# Shaping a minibinder against NimA

The target is the nitroimidazole reductase NimA from Veillonellaceae: MATPFANRRFITDEKIIREVLEACKIIHIGIQDGDGVYVVPTNYGYTYEDGKLTFFTHGARSGRKWDLIQKNPHVGFEIDTGFQLVDGGEVPCNFSNAYGSIIGSGRMSVVEDNEEKCRIMTNLMKVQADRDFSFTPAMVESLGVAKIEVEEFKCKSGYLYKQKQ

The starting binder, a 78-residue miniprotein, is: GIFEELAEALKNAKSDQEFFEKFAKTIKEMQDEGSSPEEFKEAFSIAMKNAKTEDQKILLRMLKPGFFADVFFDDFDR

Backbone model:
């Protein structure tokens, strides 16, 4: 069942899923708002262990996102690397678009414990910037911190992973 | 005022942790007092101007998108 773009099939390989998680920097979170959807793009951290994916986000201590998840904590999300033209050099048929994306849904909840906030913010710093940084309770007290416990997700990746080989 | 005090505290901070503890204290006070979105923008601007280390700069840049999404409906990472 291969097509010219067979590499666009869903990915189940954990290593490739982690590469997509590491390559993306922005999560788009969809939150129910009455009959509509409020979409929030923000930075993220994550853990991914034995197929269990959790995203971490931060913000101010109050605002629209926080009010909405109290009403309905079920959210959708999307991350992606964007599309990049992969230059085929002098062979035109080698030109393609590279991308990785993860889409899914889960439940978003506020993290209240300052020690847990510190661990989450350390994770965020590592994921976003590849920097080790220890947070103290005083540093995180001014932050709202949340997690999304993913219930279902799918990963897609294109030509990008052929180039890495 | 609060911005002059913030600038002085951040200038005199002796470590990344002290820098961010002082910044966080100001942000918490501003949230408690209901400061305007423009005042939060000014606080982040002051912090960036006084950032000395790469970790200080990187963390400030990382904090802006989520924080400003809550403070300004459409004003993050600007």
């Amino acid at each position: 069942m291969a097509t010219p773009f067979a590499n666009r099939r869903f990915i189940t390989d954990e290593k490739i899923i982690r590469e997509v998680l590491e390559a993306c920097k922005i999560i788009h979170i969809g939150i129910q708002d009455g009959d509509g959807v409020y979409v929030v793009p923000t930075n993220y951290g994550y853990t991914y262990e034995d197929g269990k994916l959790t995203f971490f986000t931060h913000g101010a201590r109050s605002g629209r996102k926080w009010d909405l998840i109290q009403k309905n904590p079920h959210v959708g999300f999307e991350i992606d690397t964007g599309f990049q033209l992969v230059d085929g050099g002098e062979v035109p048929c080698n030109f393609s678009n590279a991308y990785g994306s993860i889409i899914g849904s889960g439940r978003m909840s506020v993290v209240e414990d300052n020690e847990e906030k510190c661990r989450i913010m350390t994770n965020l710093m590592k994921v976003q910037a590849d920097r080790d940084f220890s947070f103290t309770p005083a540093m995180v007290e001014s932050l709202g911190v949340a997690k999304i416990e993913v219930e279902e997700f799918k990963c897609k990746s294109g030509y990008l992973y052929k180039q890495k080989q | 005022g609060i911005f002059e005090e913030l600038a002085e505290a951040l200038k005199n901070a002796k470590s990344d942790q002290e820098f961010f503890e002082k910044f966080a204290k100001t942000i918490k006070e501003m949230q408690d007092e209901g400061s305007s979105p423009e005042e939060f923008k000014e606080a982040f601007s002051i912090a960036m101007k006084n950032a000395k280390t790469e970790d200080q700069k990187i963390l400030l840049r990382m904090l802006k998108p989520g924080f400003f999404a809550d403070v300004f409906f459409d004003d993050f990472d600007r």

The binder's second and fourth helices face a site that includes the target's Tyr38–Asn43, His58–Trp66 and Met121–Leu143. Nothing here is measured: all structures and binding effects are computed. Each variant is made from, and compared with, the working design, the best so far.

## 1. F76E

Binder Phe76, in helix 4, rests against target Pro41. Does F76E help or hurt?

Prediction: Neither, so the working design stands. Glutamate finds no lasting partner, suggesting that the ring's contact contributes little.

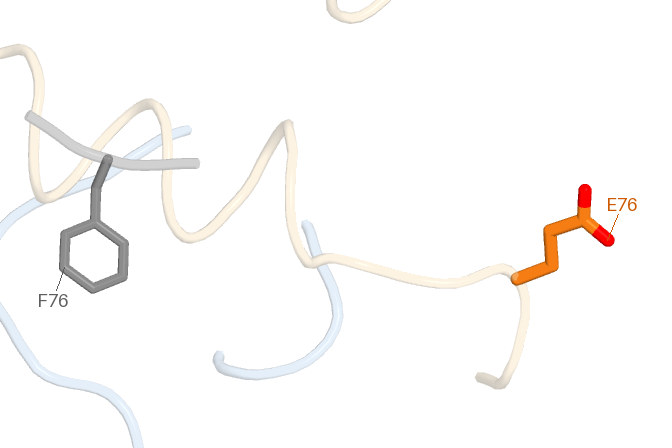
The F76E substitution, old side chain gray and new orange, with no target residue (blue in other close-ups) near enough to draw. The close-ups each come from a single predicted structure, whose polar contacts are dashed; the text counts only contacts that most of the models share.

## 2. A24E, D32T and L63I

In binder helix 2, Ala24 touches target Met139 and Asp32 grazes target Arg61; in helix 4, Leu63 meets target His58 and Leu143. Would this variant be preferred over the working design?

Prediction: No, the working design binds far better. The variant has no reliable placement. A large, charged glutamate may fit poorly beside Met139, but no single substitution can be blamed.

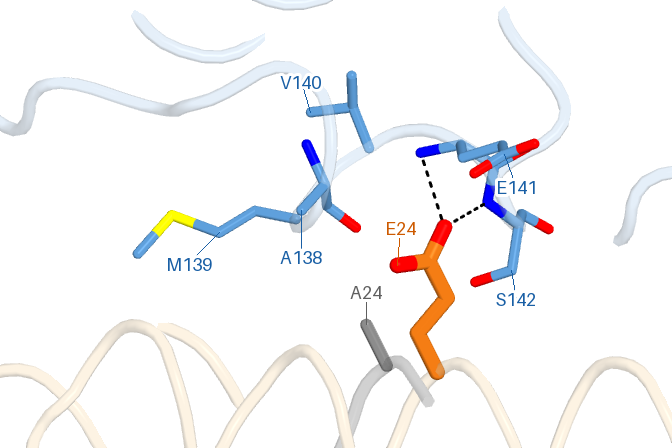
A24E beside target residues Ala138 to Ser142.

## 3. L63Y

Binder Leu63 lies against target His58 and Leu143. What does L63Y do to binding?

Prediction: It impairs it. Tyrosine keeps Leu143 and hydrogen-bonds to target Ser142, but loses His58, and other contacts with target Phe133 and Met125 disappear. The bulkier ring may unsettle neighboring packing.

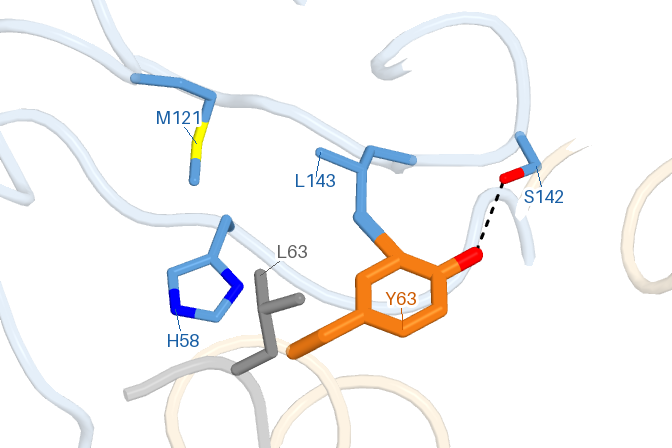
L63Y with target His58, Met121, Ser142 and Leu143.

## 4. E21I, F67L and F76I

Binder Glu21, in helix 2, hydrogen-bonds to target Thr136 and touches Ala138. Binder Phe67 and Phe76 contact target Ala60 and Pro41, respectively. Is this variant a poorer binder?

Prediction: Yes, it is poorer. Ile21 touches target Ala138 and Met139 but cannot make the hydrogen bond, Leu67 only brushes the target, and Ile76 has no stable contact. Any of these losses could contribute.

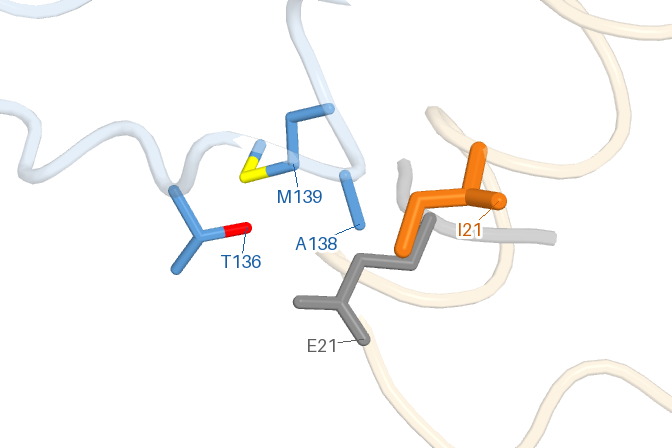
E21I with target Thr136, Ala138 and Met139.

## 5. D55S

Binder Asp55, in helix 4, forms a salt bridge with target Arg131. Would D55S strengthen the grip?

Prediction: No, it weakens it greatly, leaving no dependable pose. Serine cannot form a salt bridge, but without contacts to inspect, the cause remains unsettled.

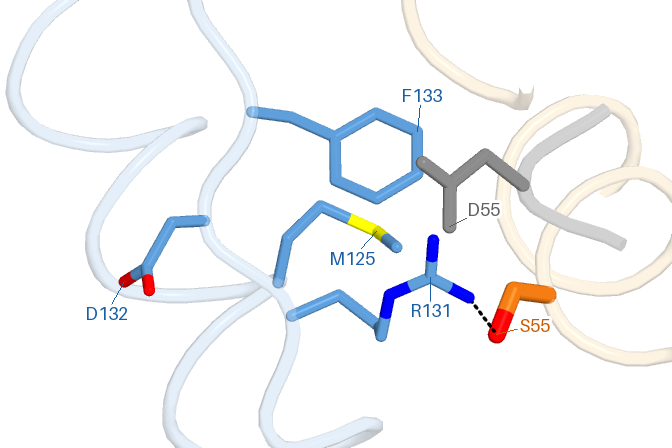
D55S with target Met125, Arg131, Asp132 and Phe133.

## 6. D16Y

Binder Asp16, in helix 2, leans on target Phe133. True or false: D16Y changes binding very little.

Prediction: False; binding improves, and this variant becomes the working design. Tyrosine contacts target Phe133 and Met139 and hydrogen-bonds to the Ser134 backbone. An aromatic ring probably suits this nonpolar patch better than a carboxylate, even though a few contacts elsewhere are lost.

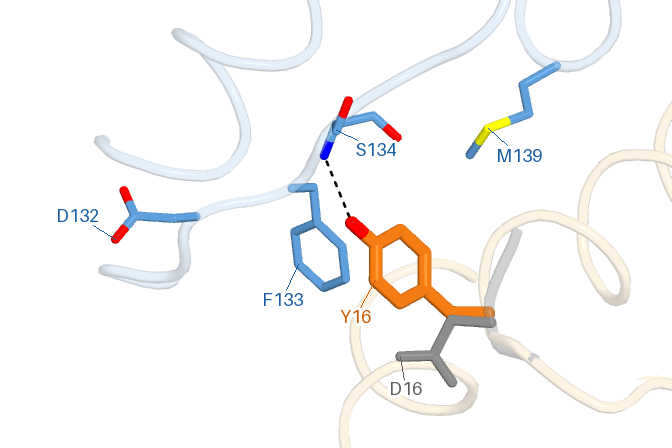
D16Y with target Asp132, Phe133, Ser134 and Met139.

## 7. M62R

Binder Met62, in helix 4, nestles against target Met125 and Gln128, while its backbone hydrogen-bonds to target Asn43 and His58. Does M62R help or hurt?

Prediction: It hurts badly. Arginine retains those contacts and adds a hydrogen bond to the Gln128 backbone, but two polar links to target Arg61 vanish. Fitting a long, charged side chain beside Met125 may be costly.

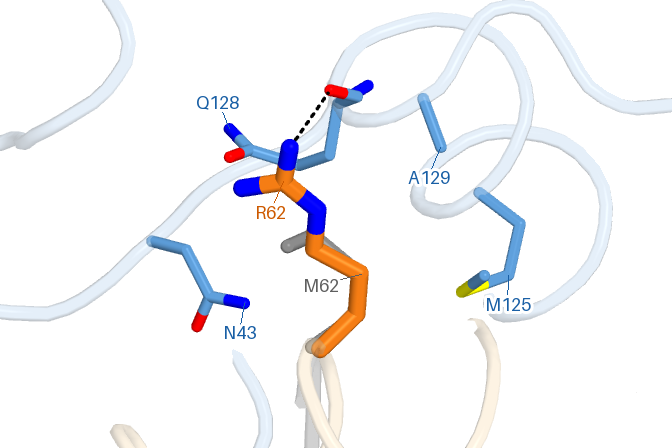
M62R with target Asn43, Met125, Gln128 and Ala129.

## 8. A24S

Binder Ala24 sits against target Met139. Would the A24S variant be preferred for engaging the target?

Prediction: Yes, it binds better, and Ser24 is carried forward. Serine keeps the Met139 contact and hydrogen-bonds to the target backbone at Ala138, Met139 and Ser142, as well as to the Ser142 side chain. A small hydroxyl seems to satisfy these polar groups without crowding them.

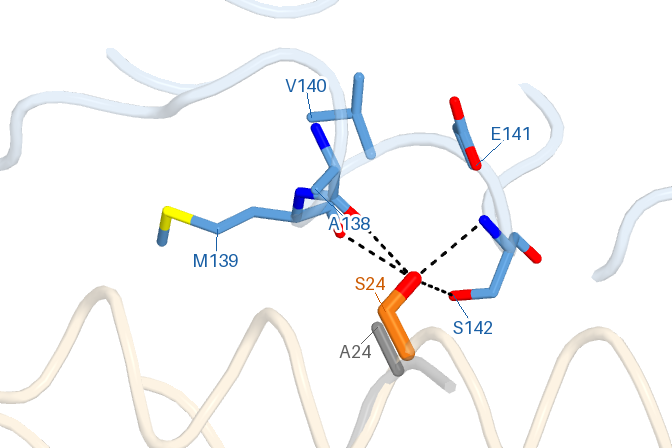
A24S beside target residues Ala138 to Ser142.

## 9. D55A, P65S and D77H

Binder Asp55 pairs with target Arg131 and now also touches Phe133. Binder Pro65 and Asp77, also in helix 4, have no persistent target contacts. What do these substitutions do to binding?

Prediction: They improve it, and all three join the working design. Ala55 keeps Phe133, Ser65 hydrogen-bonds to target Asn43, and His77 makes no lasting contact. Replacing proline could also relax the helix, but credit cannot be divided. The salt bridge appears dispensable here, so its loss may not explain the D55S result.

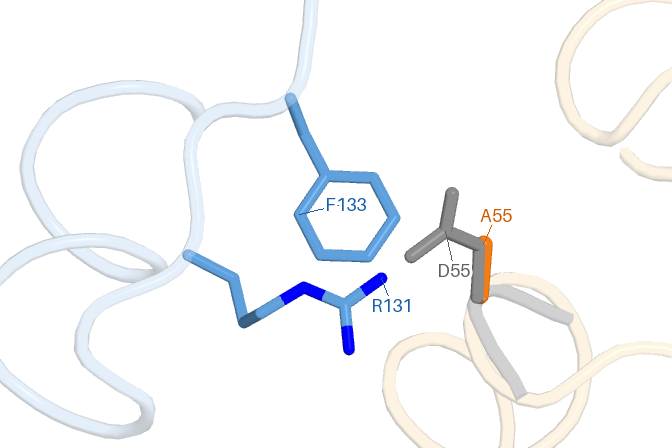
D55A with target Arg131 and Phe133.

## 10. F20I, L59M and G66R

Binder Phe20, in helix 2, contacts target Met139. In helix 4, Leu59 fits against target Met125, Phe133 and Phe135, while Gly66 skims target Thr42 and His58–Ala60. Is this variant a poorer binder?

Prediction: Yes, far poorer, with no trustworthy pose. Arginine may lack room where glycine lay so near the target, though either other substitution could be responsible.

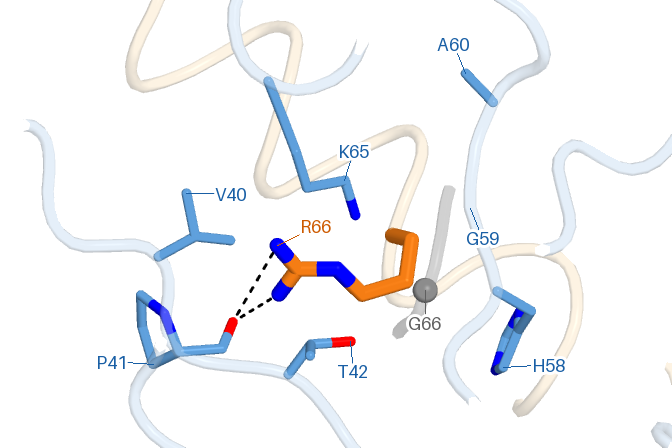
G66R with target Val40–Thr42, His58–Ala60 and Lys65.

## 11. L59F

Binder Leu59 occupies the nonpolar patch of target Met125, Phe133 and Phe135. Would L59F strengthen the grip?

Prediction: No, it weakens it. Phenylalanine keeps all three partners and reaches target Met121, while contacts with target Ser134 and Tyr38 are lost elsewhere. The larger ring may shift the binder, though the contacts give no clear explanation.

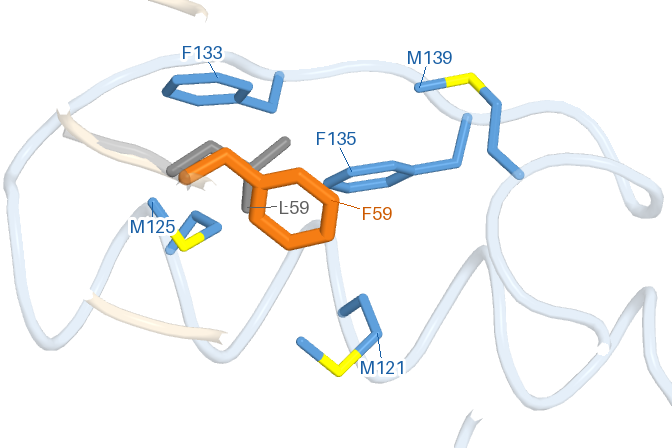
L59F with target Met121, Met125, Phe133, Phe135 and Met139.

## 12. F67Q

Binder Phe67, in helix 4, covers target Ala60. True or false: F67Q changes binding very little.

Prediction: False; binding deteriorates. Glutamine leaves Ala60 and hydrogen-bonds to target His58 and the backbone of Gly59 and Gly144. These bonds may not repay the loss of aromatic packing, or of the salt bridge between binder Asp32 and target Arg61.

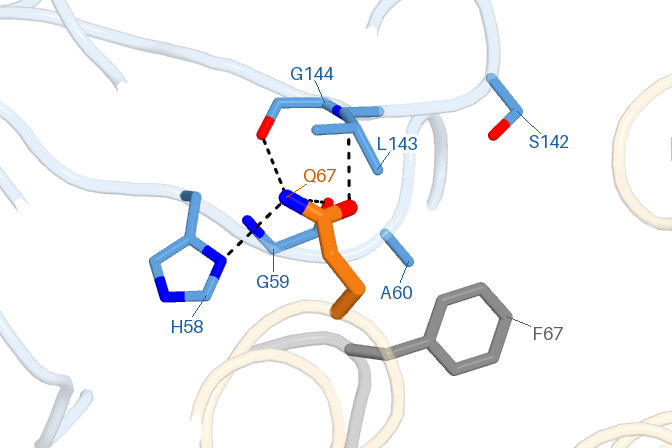
F67Q with target His58–Ala60 and Ser142–Gly144.

## 13. E21D, Q31S and F67Y

Binder Glu21 hydrogen-bonds to target Thr136 and touches Ala138 and Met139. Binder Gln31, in helix 2, bonds to the backbone of target Arg61 and Ser142, and binder Phe67 contacts target Ala60. Do these substitutions help or hurt?

Prediction: They hurt severely. Tyr67 keeps Ala60, but Asp21 hardly reaches its partners, Ser31 has no steady contact, and binder Ser24 loses some hydrogen bonds. Shortening two polar side chains is a plausible cause, though neither is tested alone.

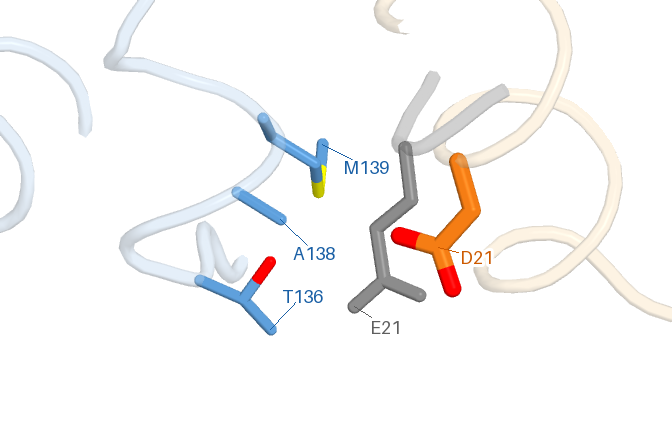
E21D with target Thr136, Ala138 and Met139.

## 14. M62Q

Binder Met62 now lies among target Asn43, Leu124, Met125 and Gln128. Would the M62Q variant be preferred over the working design?

Prediction: No; neither binds better, so methionine stays. Glutamine keeps these neighbors and hydrogen-bonds to target Asn43 and His58, perhaps just offsetting the cost of burying a polar group.

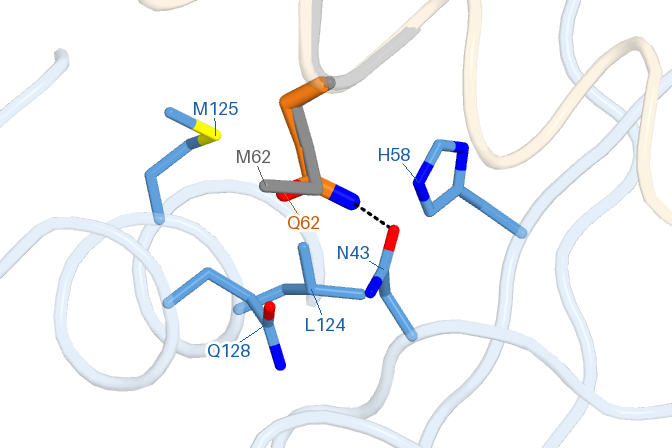
M62Q with target Asn43, His58, Leu124, Met125 and Gln128.

## 15. M62I

Binder Met62 has the same four target neighbors. What does M62I do to binding?

Prediction: It has essentially no effect, and methionine again stays. Isoleucine touches only target Met125 and Gln128, which seems sufficient. The position apparently tolerates several uncharged side chains of moderate size.

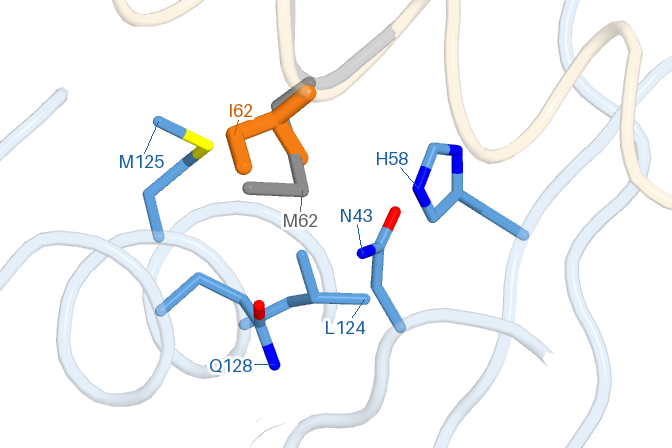
M62I with target Asn43, His58, Leu124, Met125 and Gln128.

## What this target wants

The best design carries D16Y, A24S, D55A, P65S and D77H. It has a confidently modelled interface and is predicted to bind far better than the starting design.

Its sequence is: GIFEELAEALKNAKSYQEFFEKFSKTIKEMQDEGSSPEEFKEAFSIAMKNAKTEAQKILLRMLKSGFFADVFFDDFHR

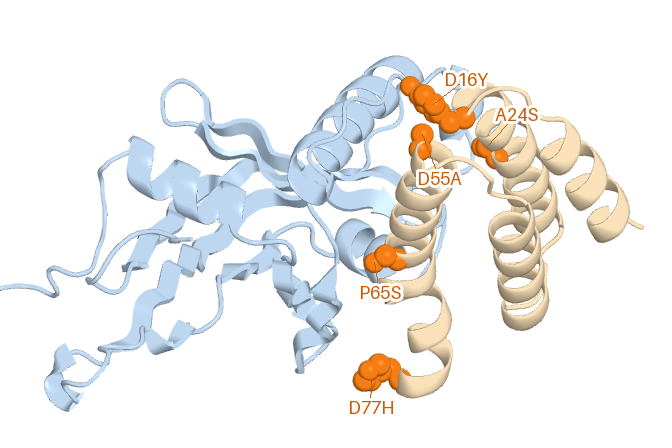
The final complex, target pale blue and binder pale orange, with side chains that differ from the start as orange spheres.

On binder helix 2, the predictions favor tyrosine at 16 against target Phe133 and Met139, and a small hydroxyl at 24 for the backbone around target Ala138–Ser142. Glu21 and Gln31 seem worth keeping for their hydrogen-bonding reach, although they are changed only in combinations.

On helix 4, they favor leucine at 59 against target Met125, Phe133 and Phe135, leucine at 63 against target Leu143, and phenylalanine at 67 over target Ala60. Position 62 accepts methionine, glutamine or isoleucine, while the ring at 76 appears optional. Ala55, Ser65 and His77 are supported only as a set.

The predictions disfavor aromatic rings at 59 and 63, arginine at 62, glutamine at 67 and serine at 55, and less certainly large charged residues at 24 and 66. Extra hydrogen bonds alone do not ensure better predicted binding; they appear most useful when the side chain also fits the surrounding packing.